Designing a minibinder for a bacterial Trm112 family protein

The target, a bacterial Trm112 family protein or one domain of it: MIAPDLLEILRCPSCVQTKEGLLTLVKDTWLVCQESDCGRKYPIRDDIPVMLIEEGDRWVKTRVEDLPVPPPGD

The starting binder, 91 residues long: SEKIRRLRRMLEQIRSKARQGEYDEALRIAKEFASLIDDAELRRLAERRANAYERLIRAKIAEGKSAKTIVRIFEYLIELLNGILNRAARQ

Backbone model:
């Protein structure tokens, strides 16, 4: 389980440069950018959020309902 | 500005120290980075990020995670701190 204080400070590393970049935790293991024009999703692996733009890019076109659980490894 | 360049260099120092396995020094530099941000709201955000990641990093060290894993966590912190620096540079 990701620590709540860590979850509170995470933002989409792409959107946060110009916008608020809030994230929603879904399926207990995915951080989904709330910005409607973004679509990036970031996996949490072993309670470690993968906060890299290139990782978010991999999942832009994957619908939230289709996100794998658990997230695939590197 | 000179201060922005210093702060960018500090981010690279965090990365270098983490890759050398000098985790306590990398964390100290991250906290120093936060303290040097002039904007109070950005400084508070940087401090919160450094403190939360310190707790995560220390927990994963205590769990015996590999150096590669620990360095990855530092890279995630650096990305978040870089975002703050970019916002500070626009002021």
């Amino acid at each position: 389980m990701i620590a709540p204080d860590l979850l509170e400070i995470l933002r989409c590393p792409s959107c946060v440069q110009t916008k608020e970049g809030l994230l929603t935790l879904v399926k207990d293991t995915w951080l989904v950018c709330q910005e409607s024009d973004c679509g990036r999703k970031y996996p949490i692996r072993d309670d470690i959020p993968v906060m890299l733009i290139e990782e978010g890019d991999r999942w832009v076109k994957t619908r939230v309902e289709d996100l794998p659980v658990p997230p695939p490894g590197d | 500005s000179e201060k922005i360049r210093r702060l960018r260099r500090m981010l690279e120092q965090i990365r270098s120290k983490a890759r050398q396995g000098e985790y306590d020094e990398a964390l100290r530099i991250a906290k120093e980075f936060a303290s040097l941000i002039d904007d109070a709201e950005l400084r508070r955000l940087a401090e919160r990020r450094a403190n939360a990641y310190e707790r995560l990093i220390r927990a994963k060290i205590a769990e015996g995670k590999s150096a590669k894993t620990i360095v990855r966590i530092f890279e995630y912190l650096i990305e978040l701190l870089n975002g703050i620096l970019n916002r500070a540079a626009r002021q």

The target's site has a hydrophobic middle, formed by Leu6, Ile9, Leu10 and the loop from Ile48 to Leu52. It also includes the acidic Asp5, Glu8, Asp46 and Asp74, and a mixed stretch from Arg11 to Glu20. The binder meets this surface with helices 3 and 4. All structures and binding effects here are computed predictions, and none is measured.

Every mutation is in the binder. Each mutant is made from and compared with the current lead, the best design so far, which at first is the starting binder.

What happens with lysine in place of Leu80 and alanine in place of Arg90? On helix 4, Leu80 grazes the target's Ile9, Leu10 and Arg11, while Arg90 hydrogen-bonds to the backbone of target Gln17.

Result: The modelled interaction gets weaker, and the starting binder stays. The mutant has no reliable placement. A charge near hydrophobic residues or the lost hydrogen bond could be responsible, but the two mutations cannot be separated.

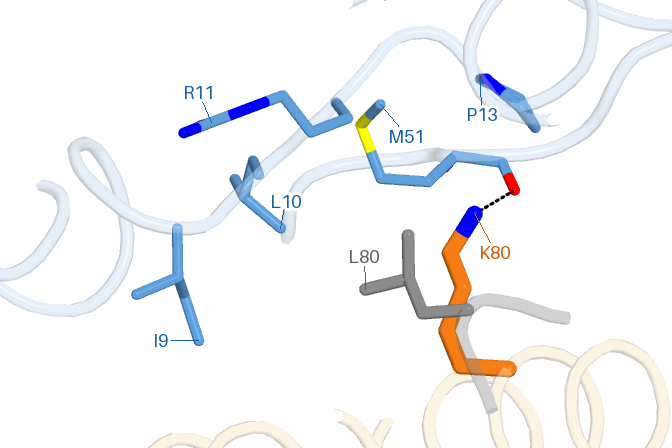
Lysine in place of Leu80 near target Ile9, Leu10, Arg11, Pro13 and Met51, with the old side chain gray, the new one orange and target residues blue. Throughout, dashed lines are the polar contacts of just the one model drawn; some don't hold up in repeat predictions, and the text doesn't count them.

What does tryptophan in place of Tyr76 do? This helix 4 tyrosine lies along the target loop from Ile48 to Leu52.

Result: The predicted interaction becomes much weaker, and the binder's position is uncertain. The larger double ring may not fit the space that tyrosine occupies.

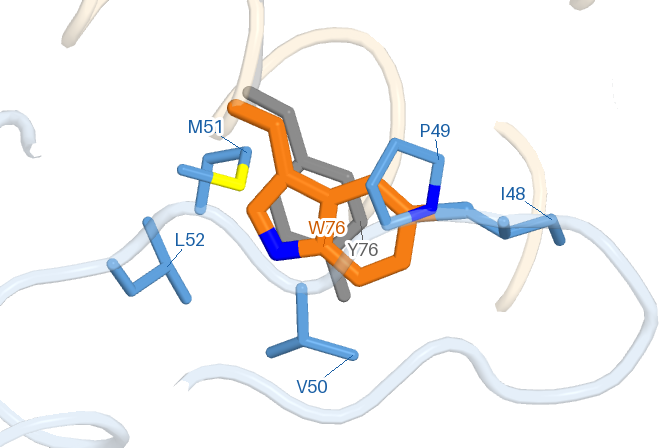
Tryptophan in place of Tyr76, beside target residues Ile48 to Leu52.

How does phenylalanine in place of Tyr53 fare? From helix 3, the tyrosine rests against the target's Leu6, Ile9 and Leu10.

Result: The modelled interaction gets stronger, and this mutant becomes the current lead. Phe53 keeps contact with target Leu6 and Leu10, and binder Arg49 now leans on target Arg11. This hydrophobic patch probably prefers a ring without a hydroxyl, which is costly to bury without a partner.

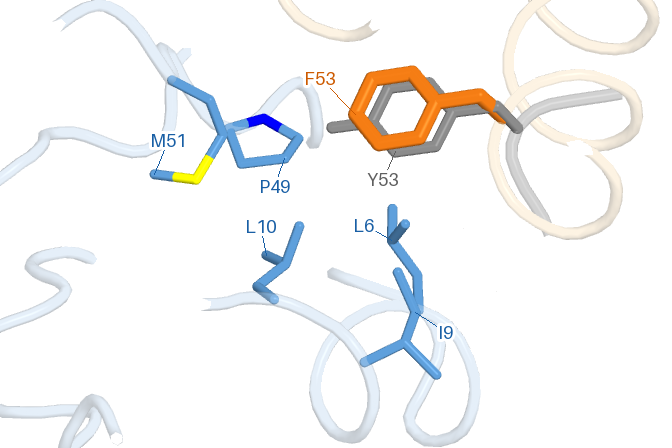
Phenylalanine in place of Tyr53, among target Leu6, Ile9, Leu10, Pro49 and Met51.

What follows from arginine in place of Lys68? This helix 4 lysine has no consistent contact with the target.

Result: Predicted binding is about the same, so the lead stands. Arg68 only brushes target Asp74, apparently too little to matter.

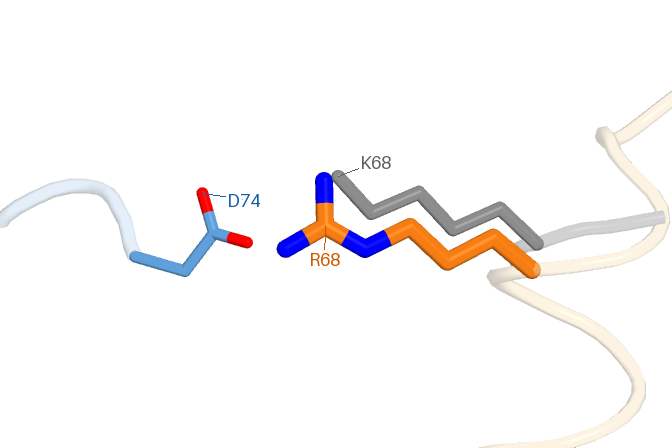
Arginine in place of Lys68, with target Asp74.

What about asparagine in place of Gly83? The glycine, on helix 4, lightly touches the target's Val16 and Gln17.

Result: The modelled interaction holds level, and the mutation is not kept. Asn83 rests on target Val16 and hydrogen-bonds to its backbone, and binder Phe53 reaches target Ile9. However, binder Glu79 and Leu80 lose touch with target Pro13 and Met51, respectively, so gains and losses may cancel.

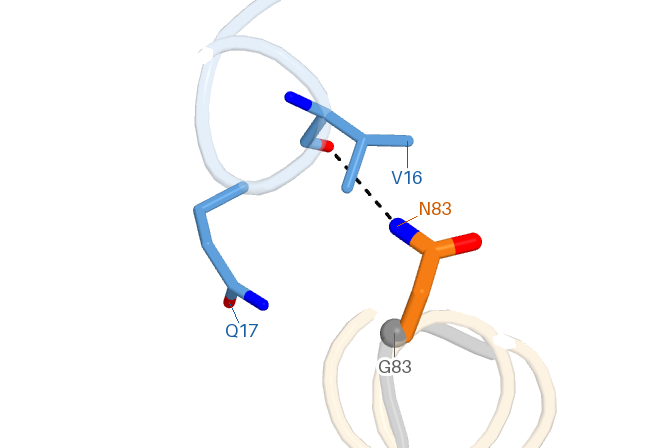
Asparagine in place of Gly83 near target Val16 and Gln17, with the old binder laid onto the new pose.

What is the effect of phenylalanine in place of Arg72? This helix 4 arginine lies against target Asp74 and forms a salt bridge with it.

Result: A much weaker interaction is predicted, with no dependable arrangement of the two proteins. A bulky, wholly nonpolar ring may be a poor neighbour for the acidic group.

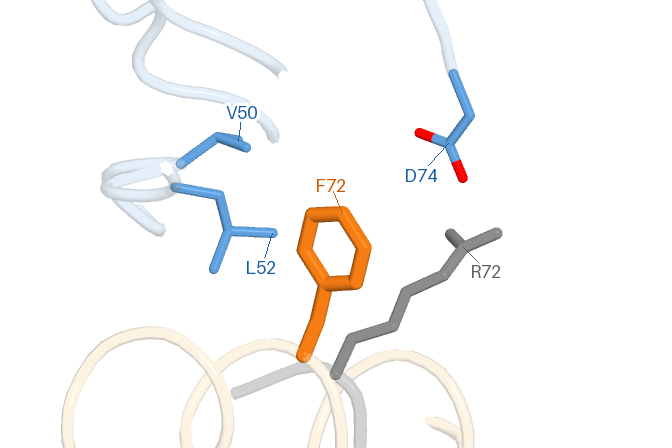
Phenylalanine in place of Arg72, with target Val50, Leu52 and Asp74.

How does the binder respond to phenylalanine in place of Thr69? The threonine, on helix 4, just reaches target Ile48.

Result: The modelled interaction weakens sharply, and the binder cannot be placed with confidence. There may be too little room for a ring, even beside a hydrophobic residue.

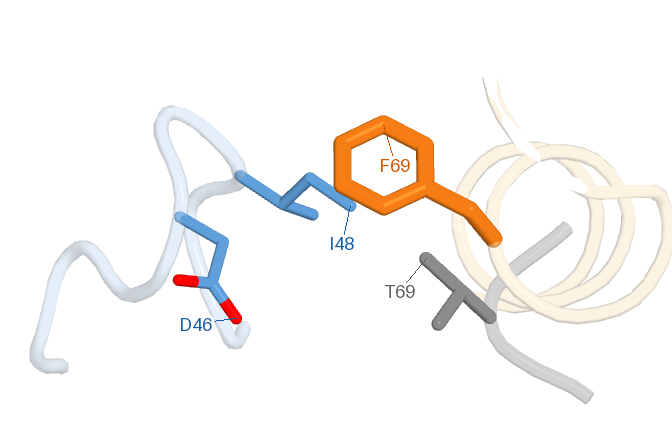
Phenylalanine in place of Thr69, near target Asp46 and Ile48.

What comes of methionine in place of Lys60 together with alanine in place of Gly83? Lys60, on helix 3, hydrogen-bonds to the backbone of target Asp46 and leans on target Ile48. Gly83 skims the target's Val16 and Gln17.

Result: The modelled interaction gets much stronger, and both mutations join Phe53 in the current lead. The binder shifts, with Met60 still against target Ile48 and Ala83 settled on target Val16 and Gln17. Binder Glu63 is no longer close to the like charge of target Asp46, and target Ile48 exchanges contact with binder Tyr76 for binder Lys65. Both new side chains plausibly suit their nonpolar neighbours, and alanine favors a helix more than glycine does, but neither mutation can be credited alone.

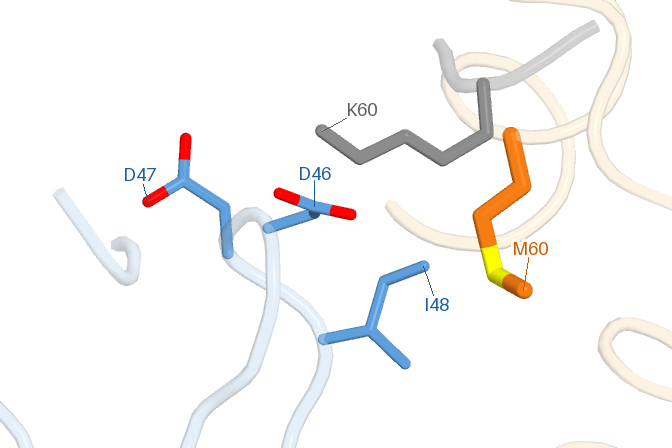
Methionine in place of Lys60, with target Asp46, Asp47 and Ile48.

What happens with phenylalanine in place of both Arg48 and Asn82? Arg48, on helix 3, forms a salt bridge with target Glu8 and touches target Ile9. Asn82, on helix 4, hydrogen-bonds to target Gln17.

Result: Predicted binding is far weaker, leaving no trustworthy picture of the complex. Phenylalanine can make neither polar link, which may explain the loss, though either mutation could dominate.

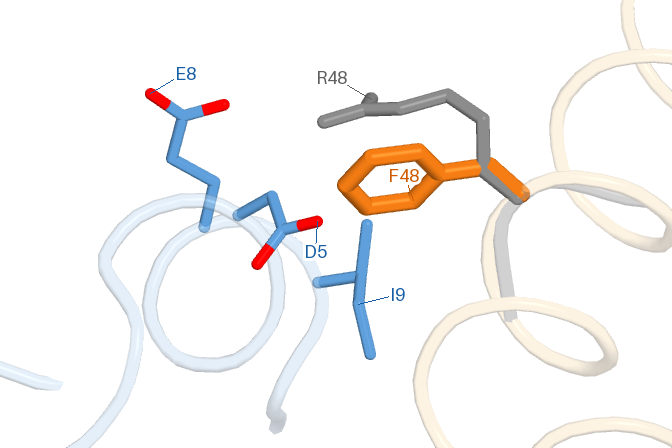
Phenylalanine in place of Arg48 near target Asp5, Glu8 and Ile9, with the mutant laid onto the earlier design's pose.

What do tyrosine in place of Phe53 and aspartate in place of Tyr76 do together? In the current lead, Phe53 contacts the target's Leu6, Ile9 and Leu10. Tyr76 contacts the target's Leu10, Pro13 and Met51 and hydrogen-bonds to the backbone of its Arg11.

Result: The pair greatly weakens the modelled interaction, and no clear binding position emerges. Restoring Tyr53 reverses an earlier gain, while Asp76 puts a short, charged group where a ring covered hydrophobic surface. Both probably contribute, in unknown shares.

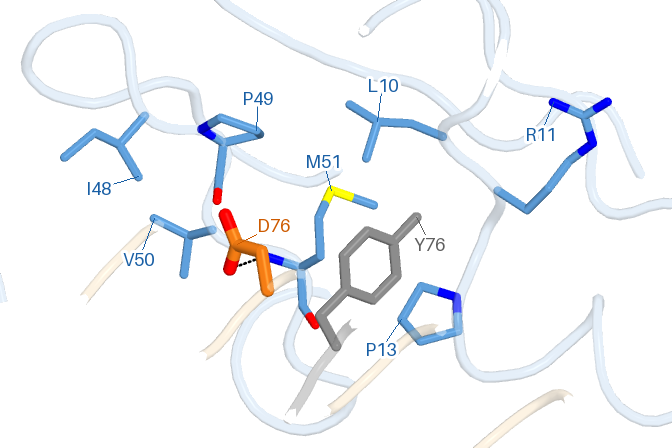
Aspartate in place of Tyr76, with target Leu10, Arg11, Pro13 and Ile48 to Met51.

How does glutamine in place of Leu56 fare? This helix 3 leucine makes light contact with the target's Leu6, Asp47 and Pro49.

Result: The computed interaction gets much weaker, and the binder's placement is unreliable. Despite its light contacts, leucine may seal the hydrophobic patch or support the binder's fold in a way that a polar amide cannot.

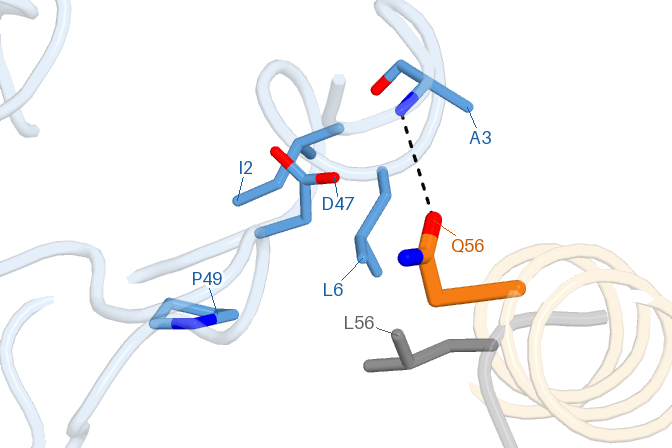
Glutamine in place of Leu56, near target Ile2, Ala3, Leu6, Asp47 and Pro49.

What about serine in place of Ala52? The alanine's methyl group, on helix 3, sits against the target's Leu6 and Ile9.

Result: Modelled binding is much weaker, with no settled position on the target. Serine adds only a hydroxyl, which suggests that this spot tolerates polarity poorly, although serine is also less favorable in a helix.

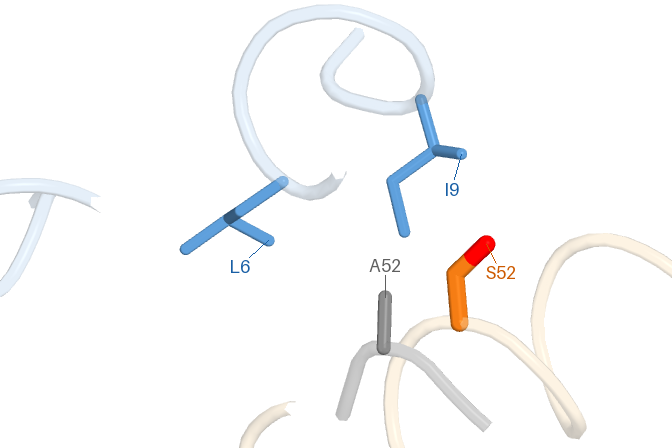
Serine in place of Ala52, beside target Leu6 and Ile9.

What does leucine in place of Arg49 do? This helix 3 arginine lies against target Ile9 and hydrogen-bonds to its backbone, close to the positive charge of target Arg11.

Result: The modelled interaction gets stronger, and Leu49 is carried into the current lead. It touches target Ile9 and Leu10, and the binder shifts. Binder Leu45 meets target Arg11 and binder Tyr76 gains target Ile48 and Pro49, while binder Ala52 leaves target Leu6 and Ile9, and binder Phe53 also leaves Ile9. Trading charge repulsion for hydrophobic contact probably outweighs the lost hydrogen bond.

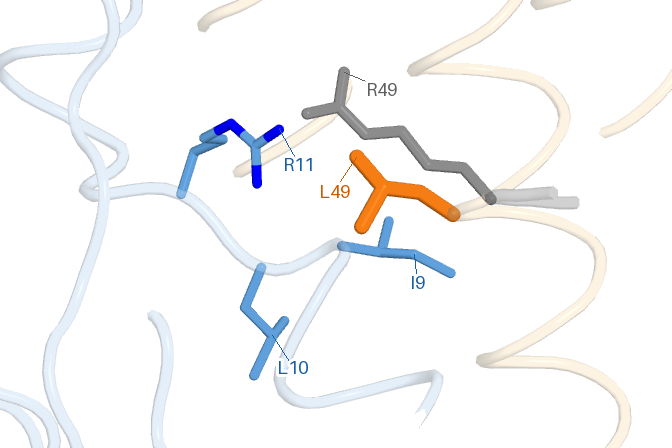
Leucine in place of Arg49, with target Ile9, Leu10 and Arg11.

What follows from histidine in place of Arg72? In the current lead, the arginine still forms its salt bridge with target Asp74.

Result: The predicted interaction is essentially unchanged, and the lead keeps arginine. His72 has no lasting target contact, so the salt bridge appears dispensable here. The earlier loss with phenylalanine may therefore reflect its nonpolar ring, though that mutant comes from a different lead.

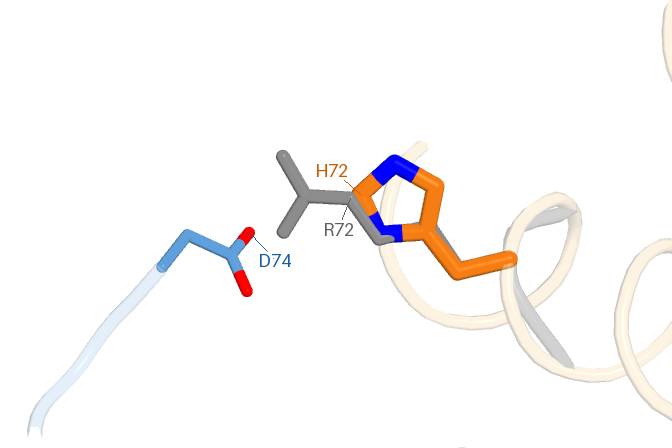
Histidine in place of Arg72, with target Asp74.

What is the effect of glutamate in place of Arg87? From helix 4, the arginine hydrogen-bonds to the target backbone at Val16 and Lys19 and lies along target Gln17 and Lys19.

Result: The modelled interaction becomes far weaker. Glu87 retains only the contact with target Gln17. The likely reason is that glutamate cannot donate hydrogen bonds to backbone carbonyls as arginine does.

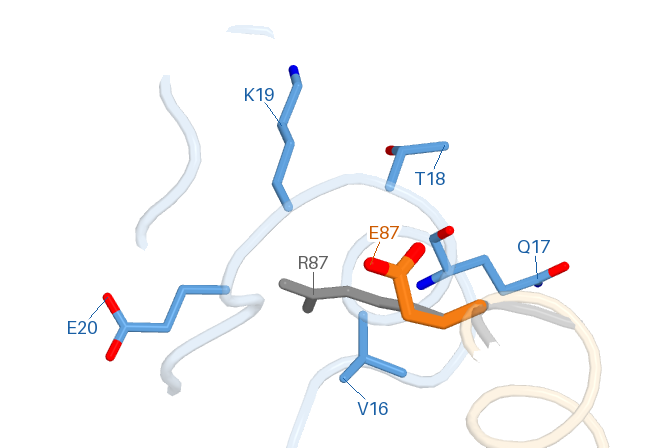
Glutamate in place of Arg87, beside target residues Val16 to Glu20.

How does aspartate in place of Glu75 fare? This helix 4 glutamate grazes target Leu52.

Result: Little changes in predicted strength, and the lead stays. Asp75 makes the same faint contact, suggesting a peripheral position. The salt bridge from binder Arg48 to target Glu8 disappears without evident cost.

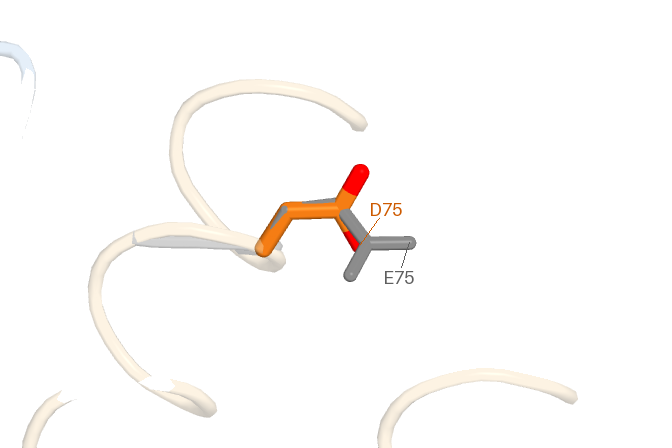
Aspartate in place of Glu75, with no target residue near enough to be drawn.

What happens with isoleucine in place of Leu45? The leucine, on helix 3, rests against target Arg11.

Result: The modelled interaction is about as strong as before, and leucine is retained. Ile45 touches target Ile9 instead, and binder Ala52 regains target Leu6, apparently an even exchange.

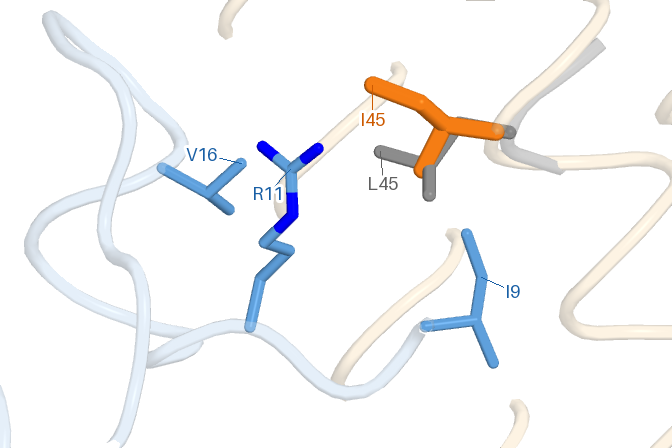
Isoleucine in place of Leu45, near target Ile9, Arg11 and Val16.

What comes of tyrosine in place of Arg55? This helix 3 arginine forms a salt bridge with target Asp5.

Result: Computed binding stays level, so the lead is unchanged. Tyr55 finds no steady partner on the target. The salt bridge probably adds little, perhaps because water competes for both charges.

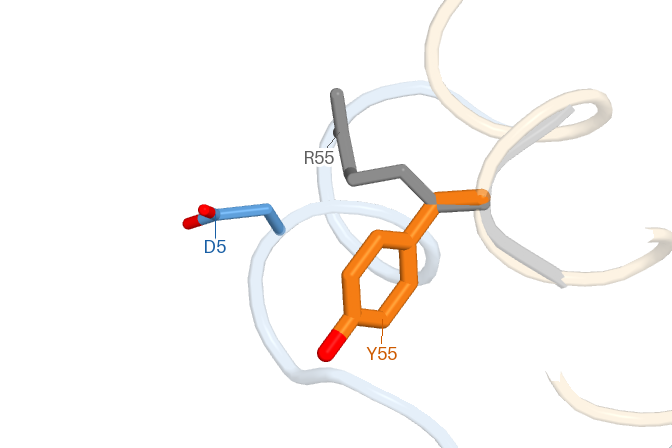
Tyrosine in place of Arg55, with target Asp5.

The best design overall has leucine in place of Arg49, phenylalanine in place of Tyr53, methionine in place of Lys60 and alanine in place of Gly83. Its modelled interaction is much stronger than the starting binder's, and its interface is predicted with confidence.

Its sequence: SEKIRRLRRMLEQIRSKARQGEYDEALRIAKEFASLIDDAELRRLAERLANAFERLIRAMIAEGKSAKTIVRIFEYLIELLNAILNRAARQ

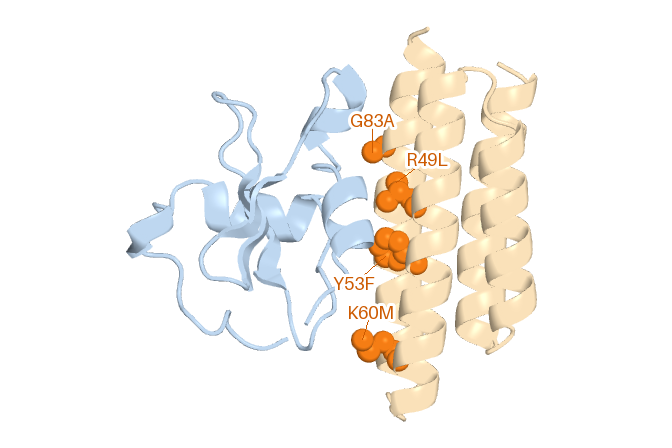
The whole final complex, with the target pale blue, the binder pale orange and the side chains that differ from the start as orange spheres.

The predictions favor a binder with a closely fitted hydrophobic face. On helix 3, that means Leu49 and Phe53 against the target's Leu6, Ile9 and Leu10, with nonpolar Ala52 and Leu56 retained. On helix 4, it means Tyr76 along the target loop from Ile48 to Leu52. Binder Met60, against target Ile48, and the small Ala83, against target Pro13 and Gln17, are favored as a pair.

Among polar contacts, the predictions most clearly favor binder Arg87 as a hydrogen-bond donor to the target backbone. The salt bridges to target Asp5, Glu8 and Asp74 each appear individually expendable. The predictions disfavor polar groups in the hydrophobic face, a positive charge beside target Arg11, an acid at binder position 87, tryptophan at binder position 76, and phenylalanine at binder position 69 or 72.